Designing a minibinder against an N-acetyltransferase domain-containing protein

A tyrosine on a loop of the target lies among leucines, serines and charged side chains, offering both an aromatic face and a hydroxyl group. The target is an N-acetyltransferase domain-containing protein, possibly shown here as a single domain, and its partner is a helical minibinder of 70 residues.

Target sequence: MDEIKIDLNNCCMEVVSEESASIFSGFTSGSPEIDRYFREDAASDPRNVCYAFCNQENGDVIGLAALCCSGINLDDAKLVELIPSIKIDYFAVSEKYQDIELSGSDDPEERYFVSDAFLSFLIKEIREITESYLGATHIVLYSVPDAVHFYKRNLFGDFEEFMKPEQYRYLDGCKPMYMAL

Starting binder: MTTYEALLEAIKKPDFEEAYKAFKEIYKKETGKKELSKEEKRLIRDYVATIRPDKPGREEEIKKFIKLFK

In silico complex, binder last:
Amino acid sequence: MDEIKIDLNNCCMEVVSEESASIFSGFTSGSPEIDRYFREDAASDPRNVCYAFCNQENGDVIGLAALCCSGINLDDAKLVELIPSIKIDYFAVSEKYQDIELSGSDDPEERYFVSDAFLSFLIKEIREITESYLGATHIVLYSVPDAVHFYKRNLFGDFEEFMKPEQYRYLDGCKPMYMAL
Amino acid sequence: MTTYEALLEAIKKPDFEEAYKAFKEIYKKETGKKELSKEEKRLIRDYVATIRPDKPGREEEIKKFIKLFK
Repeated sequence: MDEIKIDLNNCCMEVVSEESASIFSGFTSGSPEIDRYFREDAASDPRNVCYAFCNQENGDVIGLAALCCSGINLDDAKLVELIPSIKIDYFAVSEKYQDIELSGSDDPEERYFVSDAFLSFLIKEIREITESYLGATHIVLYSVPDAVHFYKRNLFGDFEEFMKPEQYRYLDGCKPMYMAL
Repeated sequence: MTTYEALLEAIKKPDFEEAYKAFKEIYKKETGKKELSKEEKRLIRDYVATIRPDKPGREEEIKKFIKLFK
């Protein structure tokens, strides 16, 4: 096949269970740190629930994500408050599917990639969690510098000055970002 | 053909861009807007990408999209 064509109607999000955890070993994003997490840690990580974005037409795993419970600490003068949030701890697109465009527009503002669709599917999963299973009002993540533009075009914002990031799970050099649900 | 039926036919198309254009044009017509914000365009794309024609709940998702016409 000279180019990959994707029908999103044949794509789905699935929770990765113990029965399906073998998909982790074959996944390659091109980031050694992320690939190591999924291959070595994800199946036994009690803090994350992992999701696969699958192309059901050919059986490919387009992407993997890991979600966990988190929060945004508000520290404004005399008050400390926690905003309950869902964290996107890991978000990775398979090398095969990186930079594949779903849009046909010449307008840069209208371009839409497979990675954007995967994030849209993941956000829909998060909304279902927070509407039916576990109360939270925001999504939070800590973006590597190279991915900040990706999250910004998907309507994530930078933390405000009074928003405090997580201390222990915050990678140095990452940018804390959020969106309201 | 109703708005609901037109949207349903649009999401059956395998080509994302064709479905997006159809949803966008219906949204513009029903809201009376000539131009859409970046936020509105992303919202429309999210609906087009994630409505699953072969799963329960697509009728509810299309109805949610129609409610945006206010």

All structures and binding outcomes here are computed predictions, and none is backed by experiment.

The starting binder meets the target mainly through helices 2 and 3, with its Phe16, Arg42, Arg45 and Ala49 gathered around that tyrosine, Tyr112. Each candidate is made from the running best, initially this design, and is compared with it. Changes carry forward only when a candidate becomes the running best.

1. Is binding preserved with K12Y, R45D and R52V? No, it is predicted to be reduced. In helix 3, binder Arg45 forms a salt bridge with target Glu110, and Arg52 hydrogen-bonds to the backbone of target Asn9 and Cys11. Binder Lys12 only grazes Asn9. The candidate cannot be placed reliably, so repulsion between its Asp45 and target Glu110 is just one plausible cause.

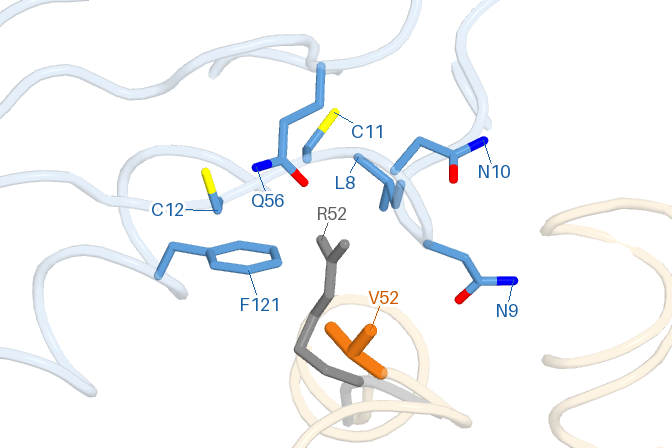
R52V near target Leu8, Asn9 and Cys11, with the old side chain gray, the new one orange and target residues blue. Throughout, dashed lines are the polar contacts of just the one model drawn; the text goes by what most predictions agree on, which may be fewer bonds.

2. What is the verdict on P14R, F16V and R52F: tighter, looser or the same? Much looser, by prediction, with no dependable pose. Binder Phe16, in helix 2, lies against target Leu8, Leu102 and Tyr112, a patch valine may be too short to cover. Phe52 also cannot make arginine's side-chain hydrogen bonds, and the binder loses a loop proline, so the blame cannot be assigned.

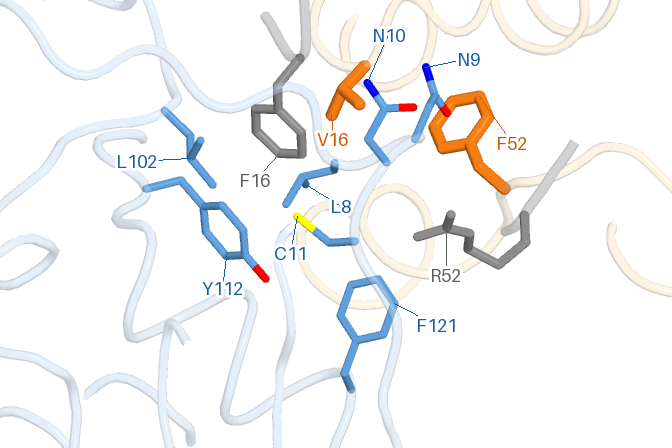
R52F and F16V with target Leu8, Asn9, Leu102 and Tyr112.

3. Suppose E17Y and D54A are introduced. What happens to binding? It is expected to weaken. Binder Glu17 rests against target Ser103 and hydrogen-bonds to the Gly104 backbone, while binder Asp54 hardly reaches target Asn9. A bulky ring may suit that serine and glycine loop poorly, but the new arrangement is too uncertain to tell.

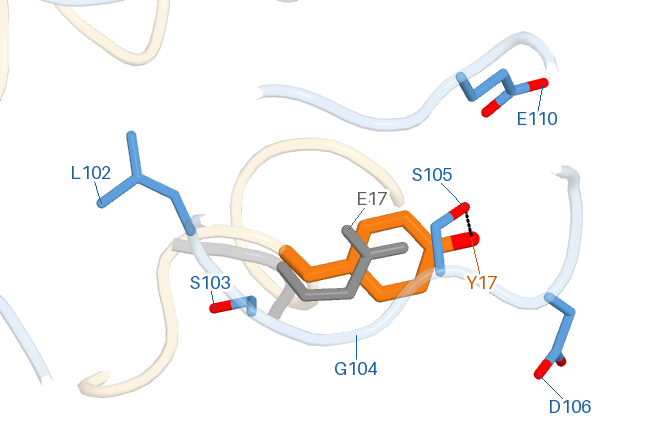
E17Y beside target Ser103, Gly104 and Ser105.

4. Does binding hold up with P14H and E61W? No, predicted binding falls sharply, and no clear pose emerges. Binder Pro14 only brushes target Asp7, as Glu61 in binder helix 4 does target Lys124. These faint contacts do not explain the loss, though proline may help shape the binder's loop.

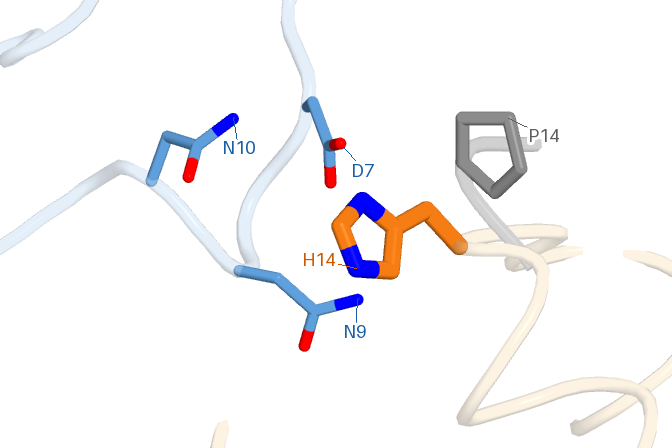
P14H near target Asp7, Asn9 and Asn10.

5. Do E17S, D46T and T50H make binding tighter, looser or the same? Far looser, in the prediction. In binder helix 3, Asp46 hydrogen-bonds to target Ser120, and Thr50 sits against target Ser120, Phe121 and Lys124. Histidine might fit badly against this target helix, and binder Ser17 might fall short of target Gly104, but there is no trustworthy pose to check.

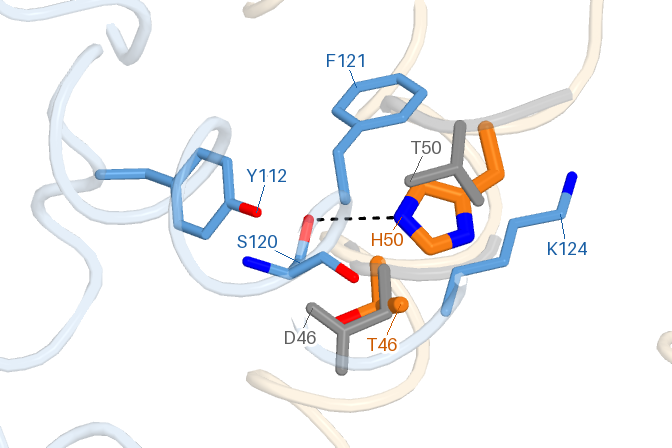
T50H and D46T with target Ser120, Phe121 and Lys124.

6. If the binder takes P14V and A49E, what happens? Computed binding weakens greatly, and its geometry is unresolved. Binder Ala49 sets its methyl group against target Tyr112, so glutamate may force a charge into cramped, largely nonpolar surroundings. Losing the binder's loop proline could contribute too.

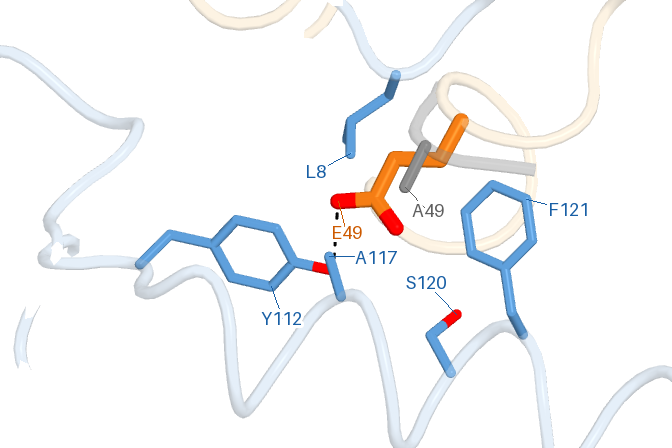
A49E among target Leu8, Tyr112, Ala117 and Phe121.

7. Is binding maintained with K38R, E39W and K55M? No, it is modelled as weaker. Binder Arg38 still touches target Glu109 but lacks lysine's salt bridge, and the bridge from binder Lys24 to target Glu110 also disappears. Trp39 meets target Leu155 as glutamate does, while Met55 merely skims target Lys124. The added bulk apparently fails to repay the lost charge pairs.

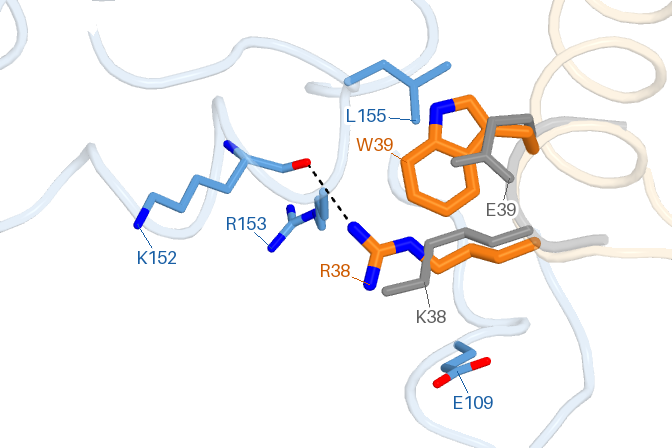
K38R and E39W with target Glu109, Arg153 and Leu155.

8. Tighter, looser or the same with I11F, F16N and R45K? Much looser, as computed, with no settled placement. Binder Ile11 bonds to target Asn9 through its backbone, while binder Phe16 and Arg45 both contact target Tyr112. Asparagine gives up the aromatic surface, and lysine keeps the charge without arginine's flat, hydrogen-bonding tip. Any of these changes could matter.

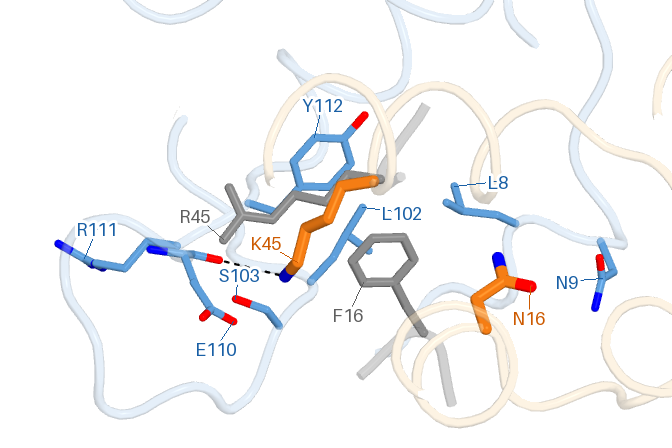
R45K and F16N with target Leu102, Glu110 and Tyr112.

9. Suppose the changes are E17Q, A49I and K55Y. How does binding respond? It is predicted to weaken. Isoleucine may be too large where binder Ala49 meets target Tyr112, and Gln17 removes a charge beside target Ser103. Binder Lys55 has no lasting contact to lose. Without a reliable pose, crowding remains an inference.

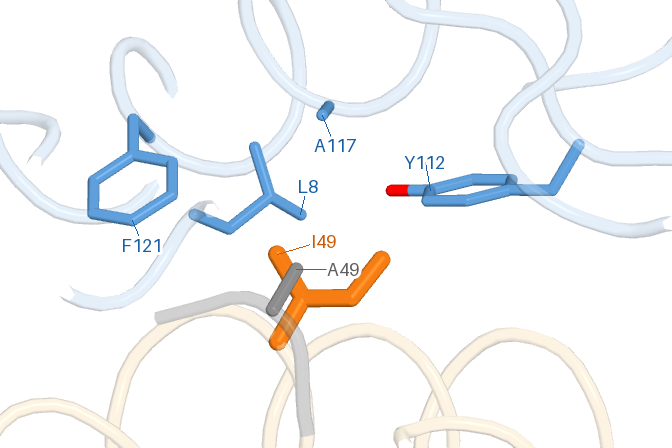
A49I near target Tyr112, Ala117 and Phe121.

10. Is binding preserved with F16Q, E17R and E61S? No, a large drop is predicted, with no convincing complex. The binder trades its ring at target Leu8, Leu102 and Tyr112 for a polar amide and reverses the charge beside target Ser103. Either seems a likelier cause than altering its marginal contact with target Lys124.

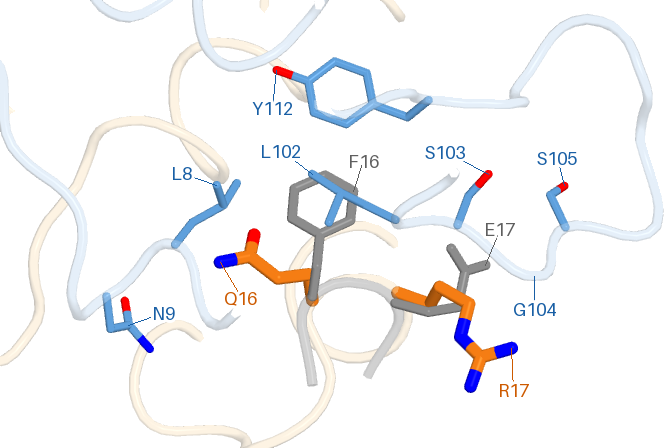
E17R and F16Q with target Leu102, Ser103, Gly104 and Tyr112.

11. What is the verdict on F16H, P53G and E61N? About the same predicted binding. Binder His16 only brushes the patch phenylalanine covers, Gly53 trades proline's contact with target Asn9 for glancing ones, and Asn61 stays peripheral. Hydrogen bonds to target Asn9 and Gly104 go, but binder Asp54 gains a salt bridge to target Lys124. That may compensate, despite the like charge of target Glu128 nearby.

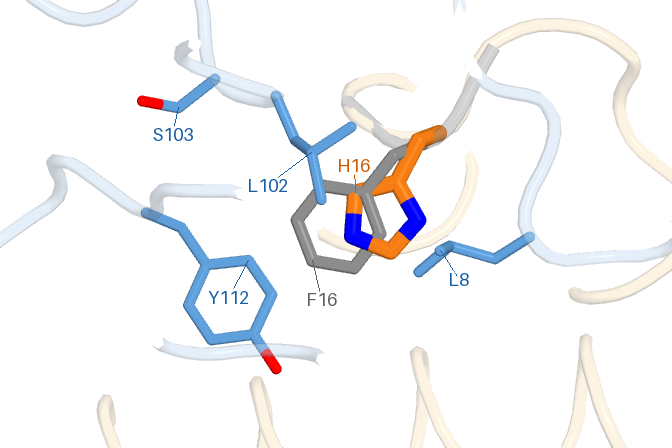
F16H beside target Leu8, Leu102 and Tyr112.

12. What happens if K12R, E17R and K24R are introduced? Binding is expected to decline, and the pose becomes uncertain. Two changes conserve charge, including the one at binder Lys24, which pairs with target Glu110. E17R reverses charge and may break the hydrogen bond to the target's Gly104 backbone, though its effect is not isolated.

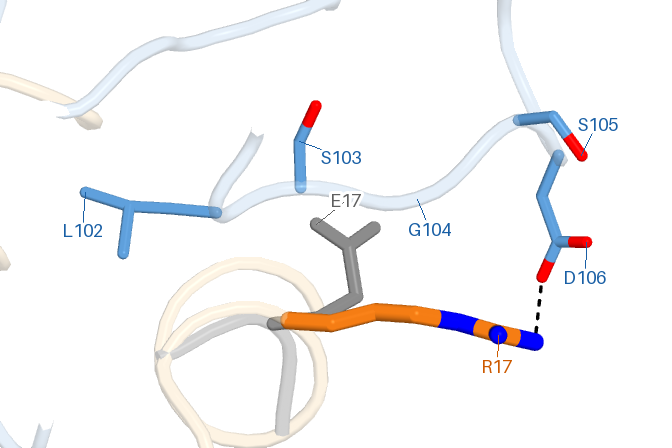
E17R near target Ser103, Gly104 and Asp106.

13. Is binding preserved with P53I and E61N? Preserved and greatly improved, by prediction, making this the running best. At the end of binder helix 3, Pro53 touches target Asn9, whereas Ile53 reaches target Leu8, Cys12, Phe53 and Phe121. Binder Asp46 gains a hydrogen bond to target Tyr112 and Ala49 meets target Ala117, although binder Tyr20 and Lys24 lose their bonds to target Glu110. Since Asn61 scarcely contacts the target, filling the hydrophobic pocket is the likelier explanation, but P53I is not tested alone.

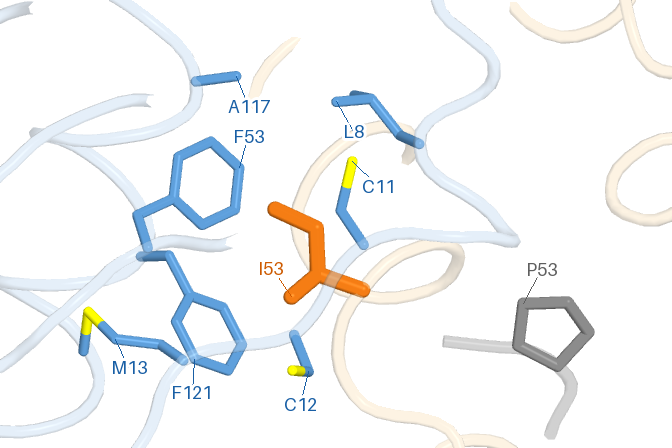
P53I with target Leu8, Cys12, Phe53 and Phe121, the old binder laid onto the new pose.

14. Do D46N, T50I and K63E leave binding tighter, looser or the same? Tighter, as modelled, and all three carry forward. Binder Asn46 keeps the hydrogen bonds to target Tyr112 and Ser120, suggesting that they need no negative charge. Ile50 adds target Ser120 to threonine's contacts with Phe121 and Lys124, plausibly suiting the ring and the lysine's hydrocarbon stem. Binder Arg42 gains a bond to the target's Arg153 backbone, while position 63 makes no steady contact.

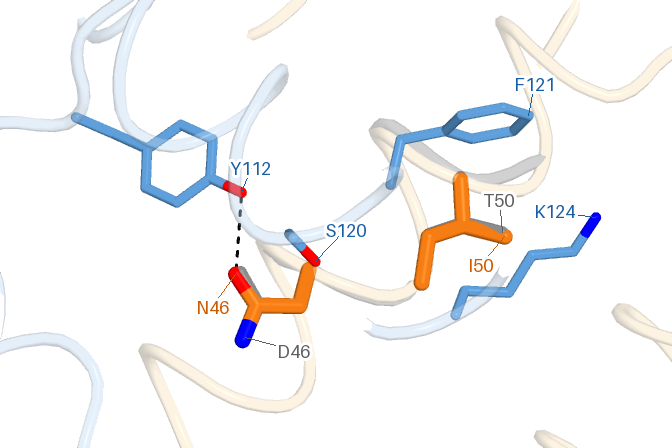
T50I and D46N with target Tyr112, Ser120, Phe121 and Lys124.

15. Suppose K12Y, F16Y and R58Y are introduced. What follows? Predicted binding weakens. Binder Tyr16 retains phenylalanine's partners, but Tyr58 loses arginine's hydrogen bond to target Asn9, and Tyr12 loses a faint contact there. The backbone bond from binder Ile11 to Asn9 goes too. Loosening around that asparagine may account for the decline.

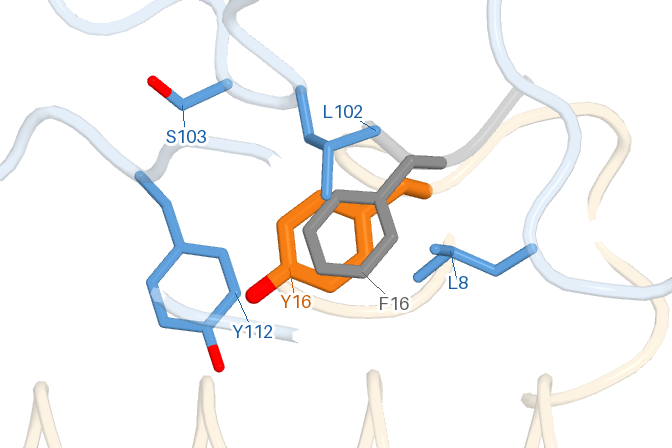
F16Y with target Leu8, Leu102 and Tyr112.

16. Is binding retained with F16Y and L43I? Yes, it is essentially preserved in the prediction, and the running best stands. Binder Tyr16 covers the same patch as phenylalanine. Ile43, unlike leucine, reaches target Leu155, as do binder Glu39 and Arg42, while hydrogen bonds to target Asn9 and Asn154 are lost. Gains and losses appear to balance.

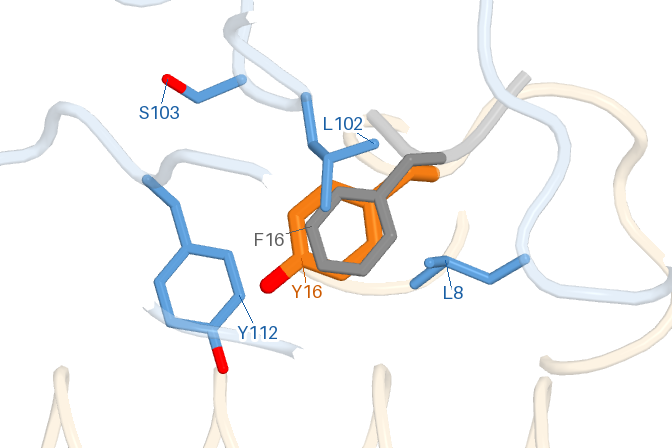
F16Y beside target Leu102, Ser103 and Tyr112.

17. Tighter, looser or the same with Y4F, K12E and F16Y? About the same, as computed, so nothing carries forward. Binder position 4 stays off the interface, Glu12 gives up a slight touch on target Asn9, and Tyr16 keeps the ring contacts. With F16Y now in two neutral candidates, the decline in candidate 15 more probably comes from K12Y or R58Y.

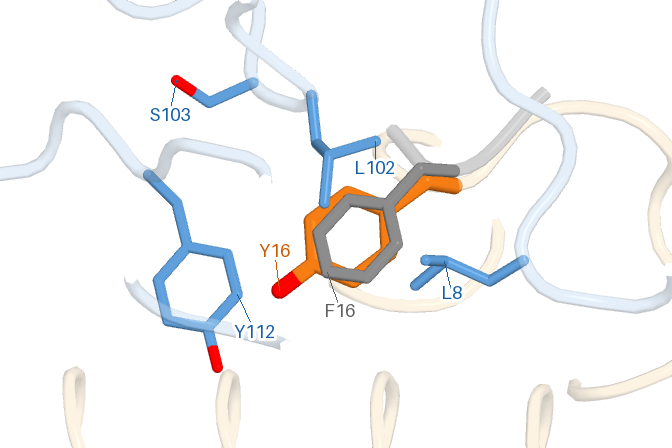
F16Y among target Leu8, Leu102, Ser103 and Tyr112.

18. If N46S and R52V are introduced, what happens to binding? It is predicted to improve, and this becomes the running best. Binder Ser46 keeps the hydrogen bond to target Ser120 but drops the one to Tyr112. Val52 stays against target Leu8 and Asn9 without arginine's salt bridge to Asp7. Binder Phe16 and Glu17 gain contacts with target Ser103, while binder Arg45 loses its bridge to target Glu110. Smaller side chains may let the binder settle differently, though the contacts do not clearly explain the gain.

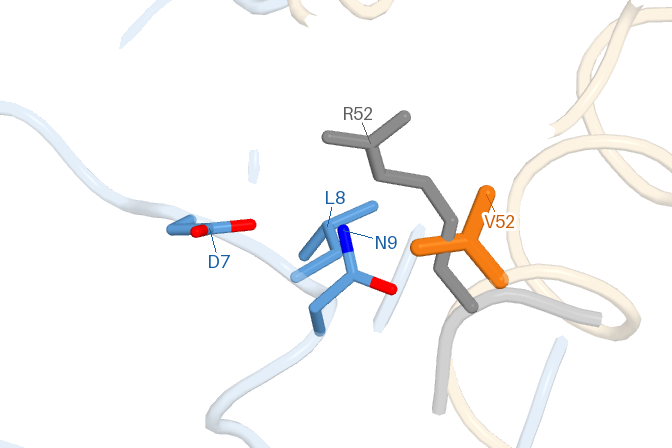
R52V near target Asp7, Leu8 and Asn9.

Candidate 18 is the best design overall, with a confidently modelled interface and far better predicted binding than the start. Its net changes are D46S, T50I, R52V, P53I, E61N and K63E.

Final binder: MTTYEALLEAIKKPDFEEAYKAFKEIYKKETGKKELSKEEKRLIRSYVAIIVIDKPGREENIEKFIKLFK

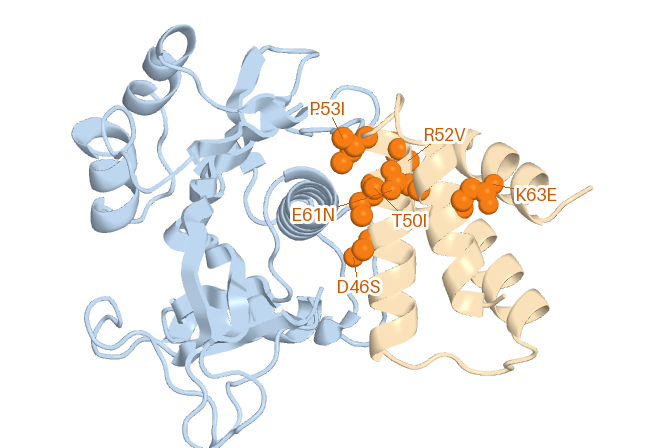
The final complex, with the target pale blue, the binder pale orange and side chains that differ from the start as orange spheres.

The predictions favor a nonpolar end to binder helix 3: Ile53 in the pocket of target Leu8, Phe53 and Phe121, Ile50 against target Phe121 and Lys124, and Val52 beside target Leu8. They also favor a small alanine at binder position 49, facing target Tyr112 and Ala117, and a compact side chain at 46 that can hydrogen-bond to target Ser120. Binder position 16 appears to need an aromatic ring over target Leu8, Leu102 and Tyr112, with tyrosine about as good as phenylalanine.

Around this core, the favored design keeps polar partners. Binder Glu17 hydrogen-bonds to target Ser103, and binder Arg45 lies against target Tyr112 while bonding to nearby backbone. The binder's Lys41, Arg42, Asp54 and Lys64 pair with the target's Glu110, Asp116, Lys124 and Glu131, respectively.

The predictions disfavor candidates that put a nonaromatic residue at binder position 16, enlarge Ala49, or replace Pro14, Glu17 or Arg45. Because every candidate combines changes, these preferences are inferred from recurring patterns and modelled contacts.